User: The target is Holliday junction resolvase.

Target sequence: MFSNKKGYRVERKIRLMLSESGWHVIRSGGSLGEYDLIAFKRKKCVFFQVKSTSKKSLYYYGYSKPSFFGFPFLLVVDFGYGNIRILKPKKRVRSTEGEKFKEYLRKNT

Starting binder sequence: MEESPDGEVLFEKAKRLPPKILDGFLHYYDEKYGDSFKPDPENPEKQADELIEEYRKFLEERRKKQ

This is the structural model for those sequences.
């Protein structure tokens, strides 16, 4: 019940953060489920799956390869309170793992 | 930091597809190429057009078999 509305708001936040950093963002049509977003800007294109949790760990059972159609695939997890992490997909993601999403965006500006 | 292939031309054209068609297009080519897809540095627009046209023909052929 609450996850659909919270998931939409988190995905929108991530999409806006990407857009504000100069990425063009395409939303998935939703039918196949491997990724939520495709983001691209000069010389870069990345597929993203966006997740959120109020817990200190996320268990992820979705698409687990580091690429899709030859482009990087990355998991973005919003743990709340400004703690947004980005990493290659893995089954258990702790709130301290991966790179801070804002740092990822800064490095790729 | 990982460098992606340059997909800008492809995605500028492909983003015009209806969302469900775009999802199918990407899955079709993920299945066909996997990690071996390489943008054409000389003719990226022609490459993109050909990829989209091939997928449209694939959809039409699949529809005829029903």
């Amino acid at each position: 019940m609450f996850s659909n509305k919270k998931g939409y708001r988190v995905e929108r936040k991530i999409r806006l953060m990407l857009s504000e950093s100069g990425w063009h963002v395409i939303r998935s049509g939703g039918s196949l489920g491997e990724y939520d977003l495709i983001a691209f800007k000069r010389k870069k294109c990345v597929f993203f799956q966006v997740k959120s949790t109020s817990k200190k760990s996320l268990y992820y059972y979705g698409y687990s390869k580091p690429s899709f159609f030859g482009f990087p695939f990355l998991l973005v997890v919003d743990f709340g309170y400004g703690n947004i992490r980005i990493l290659k997909p893995k089954k258990r993601v702790r709130s301290t793992e991966g790179e801070k999403f804002k740092e990822y965006l800064r490095k790729n500006t | 930091m990982e460098e992606s292939p340059d997909g800008e031309v492809l995605f500028e054209k492909a983003k015009r597809l209806p969302p469900k068609i775009l999802d199918g297009f990407l899955h079709y080519y993920d299945e066909k190429y996997g990690d071996s897809f390489k943008p054409d540095p000389e003719n990226p627009e022609k490459q993109a057009d050909e990829l989209i046209e091939e997928y449209r023909k694939f959809l039409e052929e699949r529809r005829k078999k029903q």

Model: All structures and binding effects here are model predictions, so experiments might show something different.

User: The first mutant combines Ser4 to Ile with His27 to Ile in the binder. What do the original residues touch, and how does it fare?

Model: Ser4 hydrogen-bonds to the backbone of target Lys43 and Cys45 and lies against Lys44 and Pro72. His27 meets target Leu32 and Phe68 and hydrogen-bonds to Glu34. The modelled interaction gets much weaker. Ile4 only grazes Lys43, and Ile27 only grazes Leu32 and Phe68. Isoleucine side chains cannot hydrogen-bond, which probably matters, though the two effects cannot be separated.

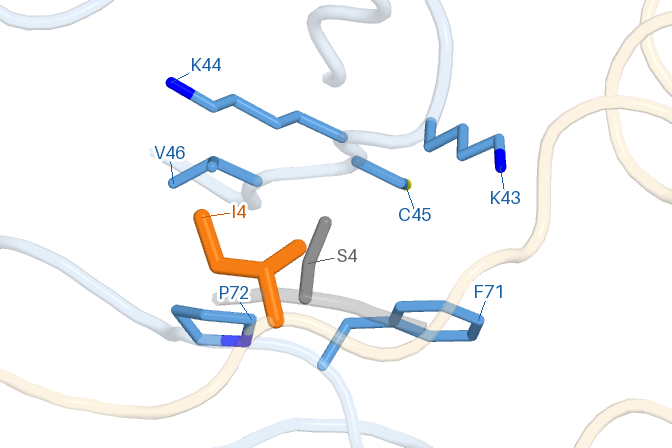
Ser4 to Ile near target Lys43, Cys45 and Pro72, with the old side chain gray, the new one orange and target residues blue. Dashes in these pictures mark polar contacts in a single prediction; only those that persist from model to model count as bonds in the text.

User: What about Leu10 to Ser? Leu10, in the binder's first helix, rests against target Phe69.

Model: Predicted affinity falls sharply, and the binder has no reliable placement. A small polar side chain probably cannot cover the aromatic ring as leucine does.

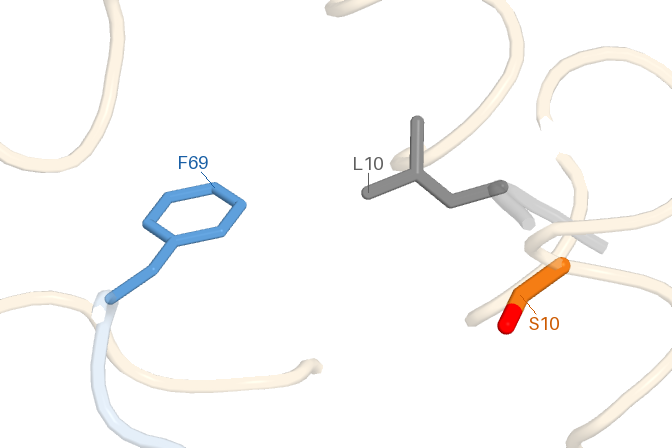
Leu10 to Ser beside target Phe69.

User: And Leu10 to Ala, at that same contact with Phe69?

Model: This is also a large predicted loss, again with an uncertain pose. Alanine is nonpolar, so the two mutants together suggest that leucine's size matters.

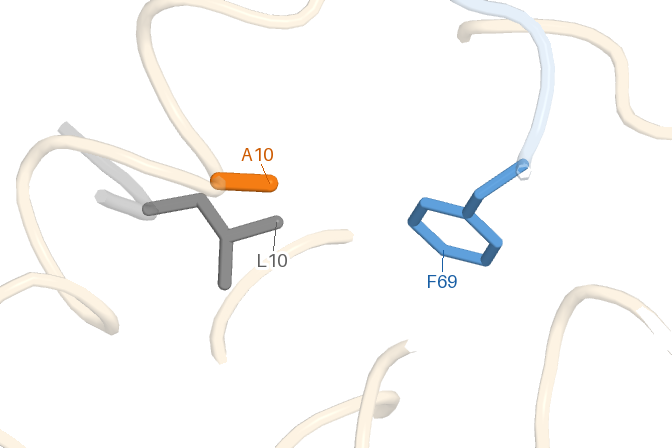
Leu10 to Ala beside target Phe69.

User: What happens with Phe11 to Tyr plus Asp23 to Trp?

Model: Phe11 sits among target Ile26, Ile38, Phe40, Cys45, Phe47 and Phe71. Asp23, in the second helix, hydrogen-bonds to target Ser28, Tyr35 and the backbone of Gly29 and Gly30. The mutant ranks far lower, and no dependable complex emerges. A hydroxyl in a hydrophobic pocket and a bulky ring at a polar loop could each be responsible.

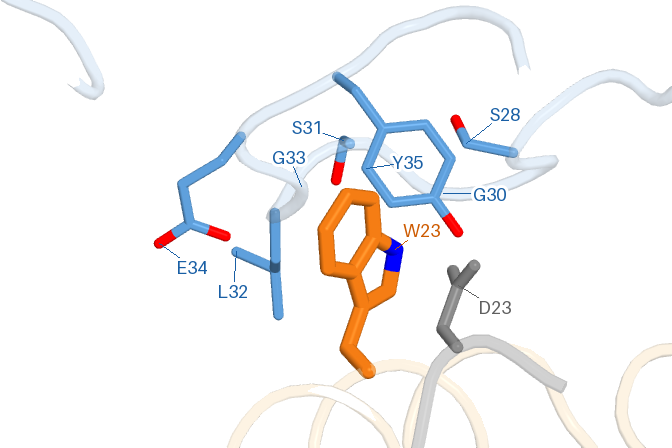
Asp23 to Trp near target Ser28, Gly30 and Tyr35.

User: How does Phe11 to Val do in that hydrophobic pocket?

Model: It is strongly disfavored by the calculation. Val11 keeps only target Phe40 and Phe71. Other contacts go too, including the hydrogen bond from binder Gly34 to target Gly70. Valine seems too short to fill the pocket and hold the binder in place.

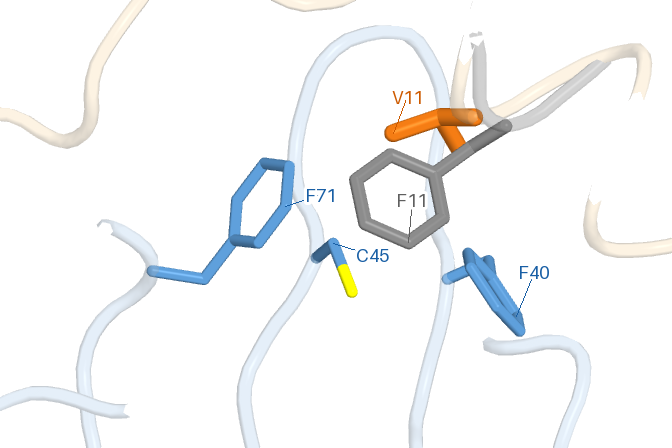
Phe11 to Val near target Phe40, Cys45 and Phe71, with the old binder laid onto the new pose.

User: And Phe11 to Tyr alone, at the same site?

Model: The modelled interaction again gets much weaker. Tyr11 contacts target His24 and Phe40 and hydrogen-bonds to His24, losing the rest of the pocket. The hydroxyl apparently steers the ring toward a polar partner. This replacement could therefore account for the earlier double mutant's loss, leaving the effect of Trp23 unknown.

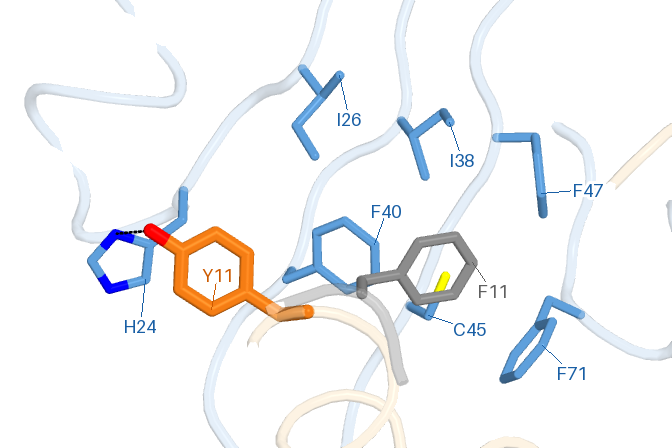
Phe11 to Tyr among target His24, Ile26, Phe40 and Phe47.

User: What about Ser4 to Lys with Lys20 to Ser? Ser4 bonds to the target backbone, while Lys20 only brushes target Gly29.

Model: The pair brings a large predicted loss. Lys4 finds no lasting contact, and Ser20 still just brushes Gly29. Losing the Ser4 hydrogen bonds is the likelier cause, although this mutant does not isolate it.

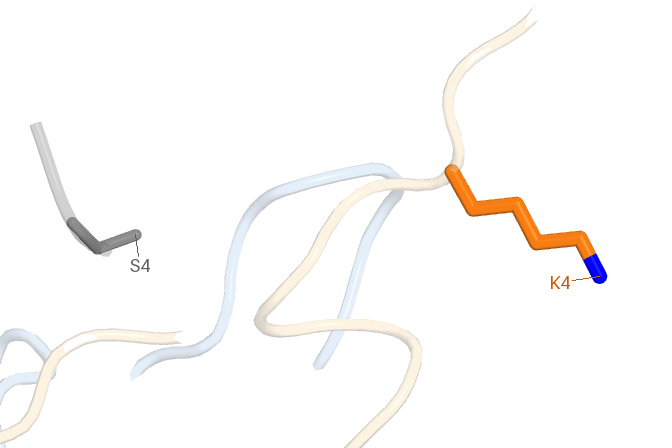
Ser4 to Lys, with the old binder laid onto the new pose and no target residue close enough to draw.

User: How about Asp23 to Glu, where the aspartate bonds to target Ser28, Gly29, Gly30 and Tyr35?

Model: Predicted affinity falls steeply. Glu23 keeps the bonds to Ser28 and the glycine backbones but loses Tyr35. The charge is unchanged, so the extra length probably fits this loop poorly, though the contacts change little for so large an effect.

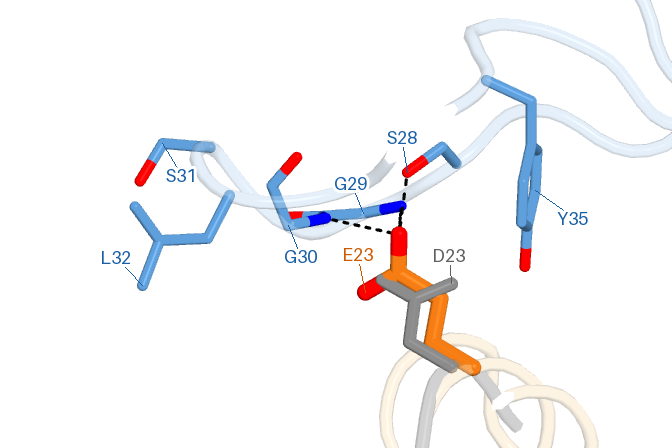
Asp23 to Glu near target Ser28, Gly29, Gly30 and Tyr35.

User: What does Tyr29 to Ser do? Tyr29, in the second helix, lies against target Phe69.

Model: The mutant ranks higher and becomes the best design so far. Ser29 still touches Phe69, so the contacts alone don't explain the gain. A smaller side chain may let that ring settle more comfortably among its other binder neighbors.

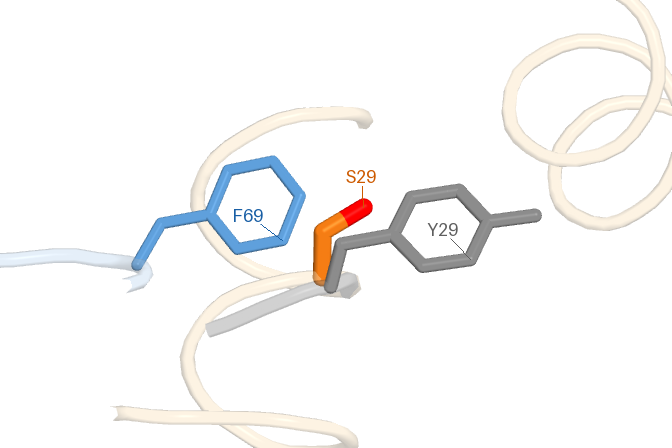
Tyr29 to Ser beside target Phe69.

User: With Ser29 kept, what about Glu12 to Phe plus Phe37 to Trp? Glu12 touches target Phe40, and Phe37, in a loop, touches target Phe69 and Phe71.

Model: The modelled interaction gets stronger, and both replacements join the best design so far. Phe12 lies against target His24 as well as Phe40, while Trp37 keeps only Phe69. Binder Asp35 gains a hydrogen bond to the backbone of target Gly70, and binder Leu26 and Tyr33 come off Phe69. Broader aromatic packing may help, but neither replacement can be credited alone.

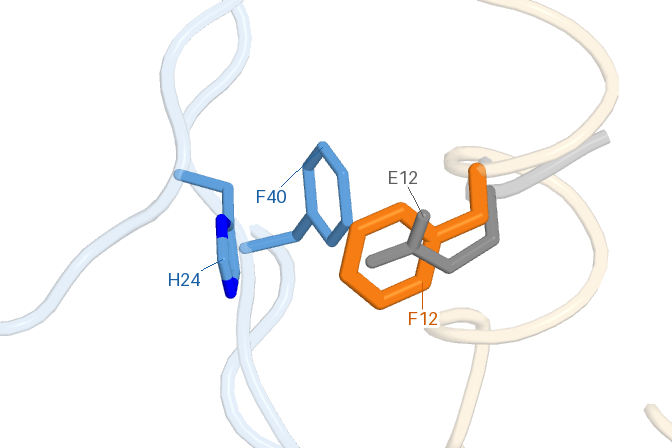
Glu12 to Phe near target His24 and Phe40.

User: And Gly34 to Asp? This loop glycine makes a backbone-to-backbone hydrogen bond with target Gly70.

Model: The calculation strongly disfavors it and cannot place the binder with confidence. Glycine allows backbone shapes that other residues adopt poorly, and the loop may need one of these to reach Gly70.

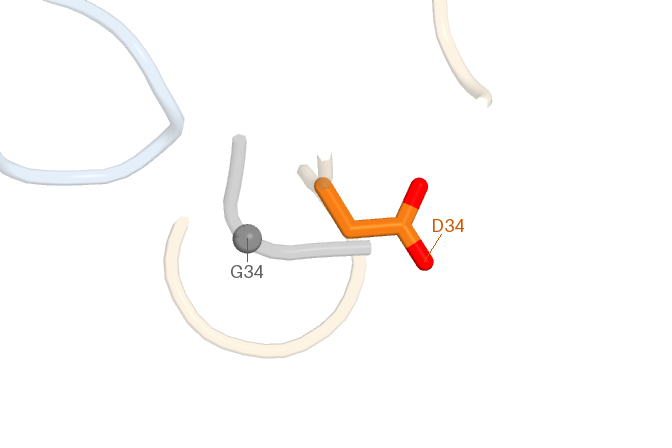
Gly34 to Asp, with the mutant laid onto the earlier design's pose and no target residue close enough to draw.

User: How does Ser4 to Gln fare? Ser4 now bonds to the backbone of target Lys43 and Cys45 and touches Pro72.

Model: It is a predicted loss. Gln4 makes only slight contact with Lys43, and the bond from binder Gly34 to target Gly70 disappears. Glutamine can hydrogen-bond, so polarity alone seems insufficient. As with isoleucine and lysine, the side chain is probably too large to tuck against the target backbone.

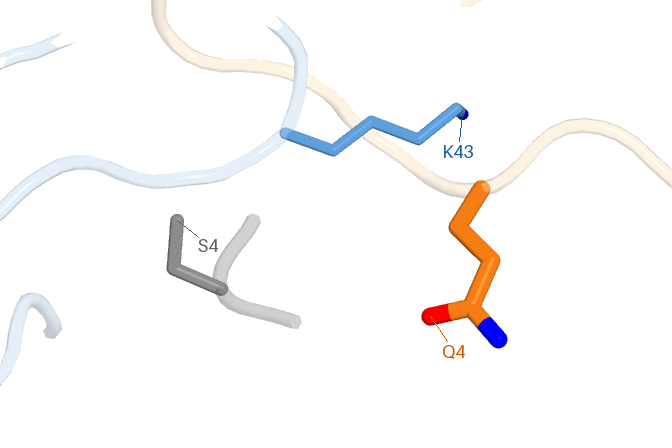
Ser4 to Gln near target Lys43, with the old binder laid onto the new pose.

User: What about Phe11 to Glu, in the pocket around target Ile38 and Phe47?

Model: Predicted affinity falls a long way, with no trustworthy pose. Burying a charge among hydrophobic side chains is costly, and that is the likely reason.

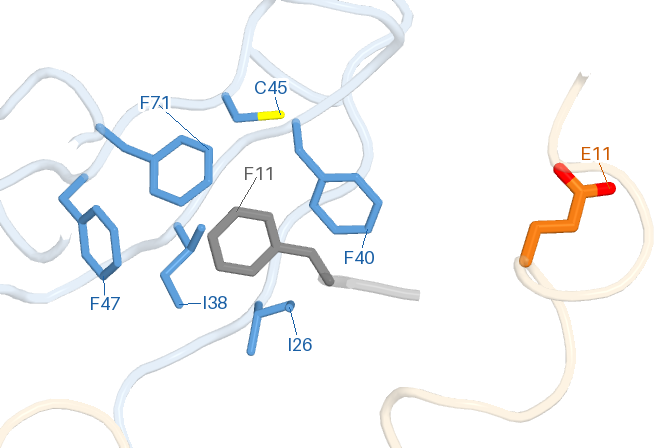
Phe11 to Glu among target Ile26, Ile38, Phe40 and Phe47, with the mutant laid onto the earlier design's pose.

User: And Leu51 to Phe? Leu51 reaches target Phe69 from the third helix.

Model: This mutant ranks far lower, and its position on the target is unresolved. Several binder side chains already surround Phe69, so a larger ring may crowd the site or disturb the binder's own packing.

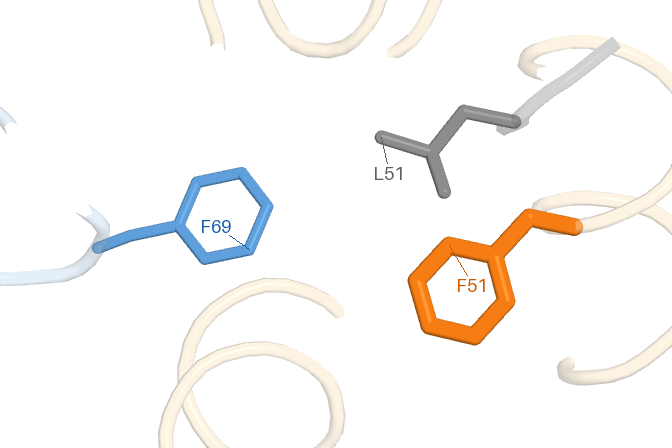
Leu51 to Phe beside target Phe69.

User: What happens with Glu2 to Arg? Glu2 only skims target Asn108.

Model: The modelled interaction is essentially unchanged, so Glu2 stays. Arg2 makes glancing contacts with target Lys43, Lys44, Lys107 and Asn108. This end of the binder is probably loose enough to tolerate a reversed charge.

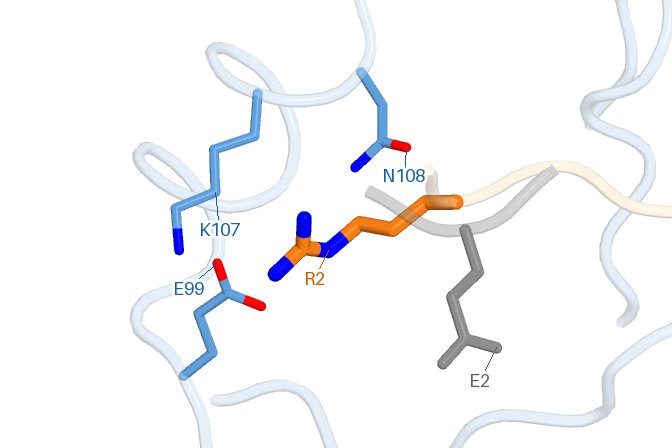
Glu2 to Arg near target Glu99, Lys107 and Asn108.

User: How about Phe11 to Ile with Ser29 to Asn? Phe11 fills the hydrophobic pocket, and Ser29 touches target Phe69.

Model: The modelled interaction gets far weaker. Asn29 still meets Phe69, but Ile11 retains only target Phe40, and binder Phe12 loses target His24. Poor filling of the pocket would match the valine result, though Asn29 may contribute.

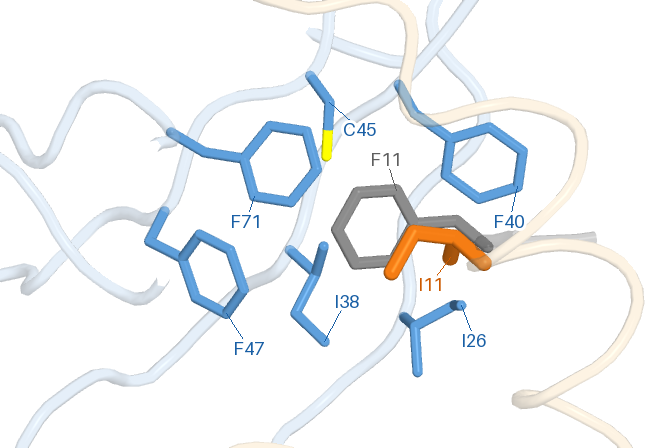
Phe11 to Ile among target Ile26, Ile38, Phe40 and Phe47.

User: And Phe11 to Leu with Ser29 to Met, at those same sites?

Model: That pair is also strongly disfavored by the calculation. Met29 touches target Phe69, while Leu11 reaches target Phe40, Cys45 and Phe71 but misses Ile26, Ile38 and Phe47. Leucine seems unable to match the ring's reach, although the methionine's share of the loss is unknown.

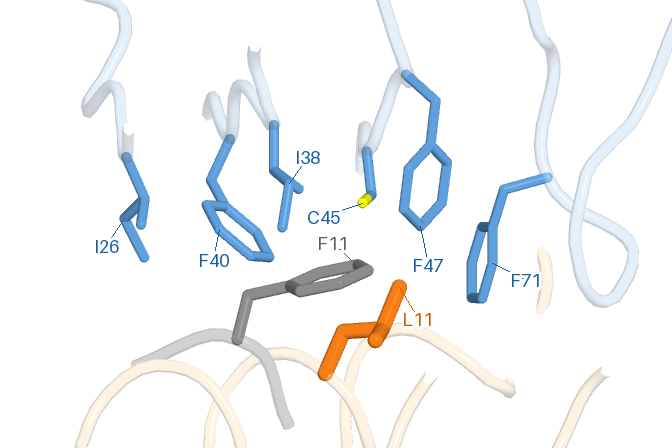
Phe11 to Leu among target Ile26, Phe40, Cys45 and Phe71.

User: What does Ser29 to Val do alone, next to target Phe69?

Model: It brings a large predicted loss and leaves the binding pose uncertain. Size alone cannot explain this, since the starting design accommodates tyrosine here. Valine branches close to the backbone, which may strain the helix or crowd Phe69.

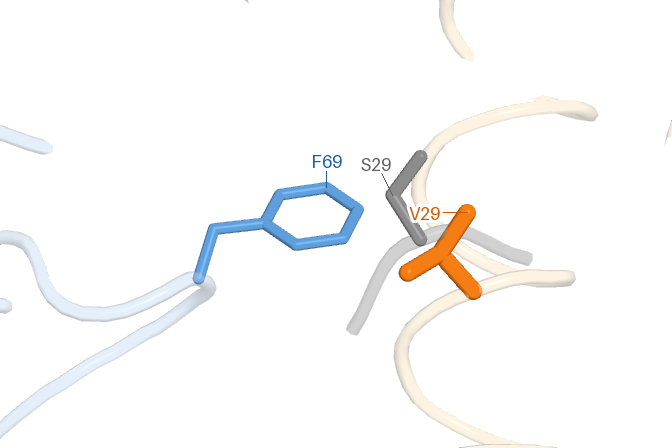
Ser29 to Val beside target Phe69.

User: What about Glu3 to Asp? Glu3, near the start of the chain, lies against target Lys43.

Model: It ranks about the same, so Glu3 stays. Asp3 keeps Lys43 and adds a salt bridge to target Lys44, while binder Met1 gains a hydrogen bond to that lysine. These bonds are probably exposed to water, which would limit their value.

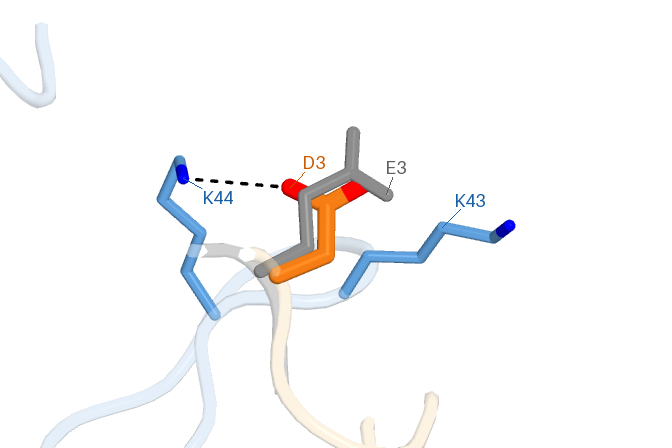
Glu3 to Asp near target Lys43 and Lys44.

User: Which design is best overall?

Model: The one carrying Tyr29 to Ser, Glu12 to Phe and Phe37 to Trp. It ranks far higher than the start, and its interface is predicted with confidence.

Final binder sequence: MEESPDGEVLFFKAKRLPPKILDGFLHYSDEKYGDSWKPDPENPEKQADELIEEYRKFLEERRKKQ

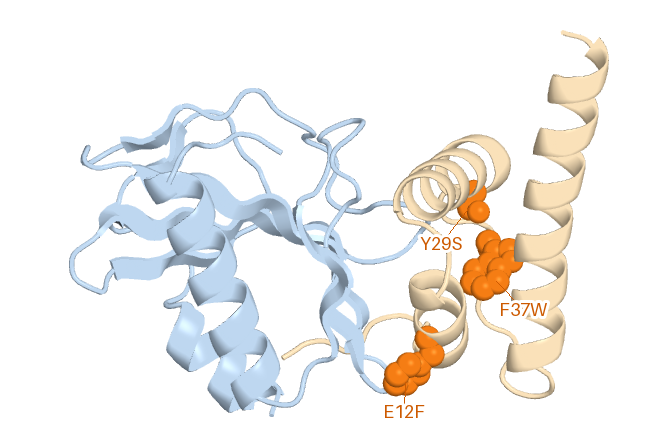
The whole final complex, with the target pale blue, the binder pale orange and side chains that differ from the start as orange spheres.

User: What does this target want from a binder?

Model: The predictions favor phenylalanine at binder position 11, filling the pocket of target Ile26, Ile38, Phe40, Cys45, Phe47 and Phe71. Every mutant with a smaller, hydroxyl-bearing or charged side chain there ranks far lower.

They also favor a close fit around target Phe69, with leucine at binder positions 10 and 51 and serine at 29. Shrinking Leu10, enlarging Leu51 and putting valine at 29 are all disfavored. Phe12 and Trp37 are favored as a pair.

For the polar contacts, the predictions favor short residues: binder Ser4 against the backbone of target Lys43 and Cys45, binder Asp23 at the loop around target Gly29 and Gly30, and binder Gly34 opposite target Gly70. Larger side chains at these positions are best avoided, even with the same charge. Binder His27 bonds to target Glu34 and seems worth keeping, though it is never replaced alone. The replacements at binder positions 2 and 3 make little predicted difference.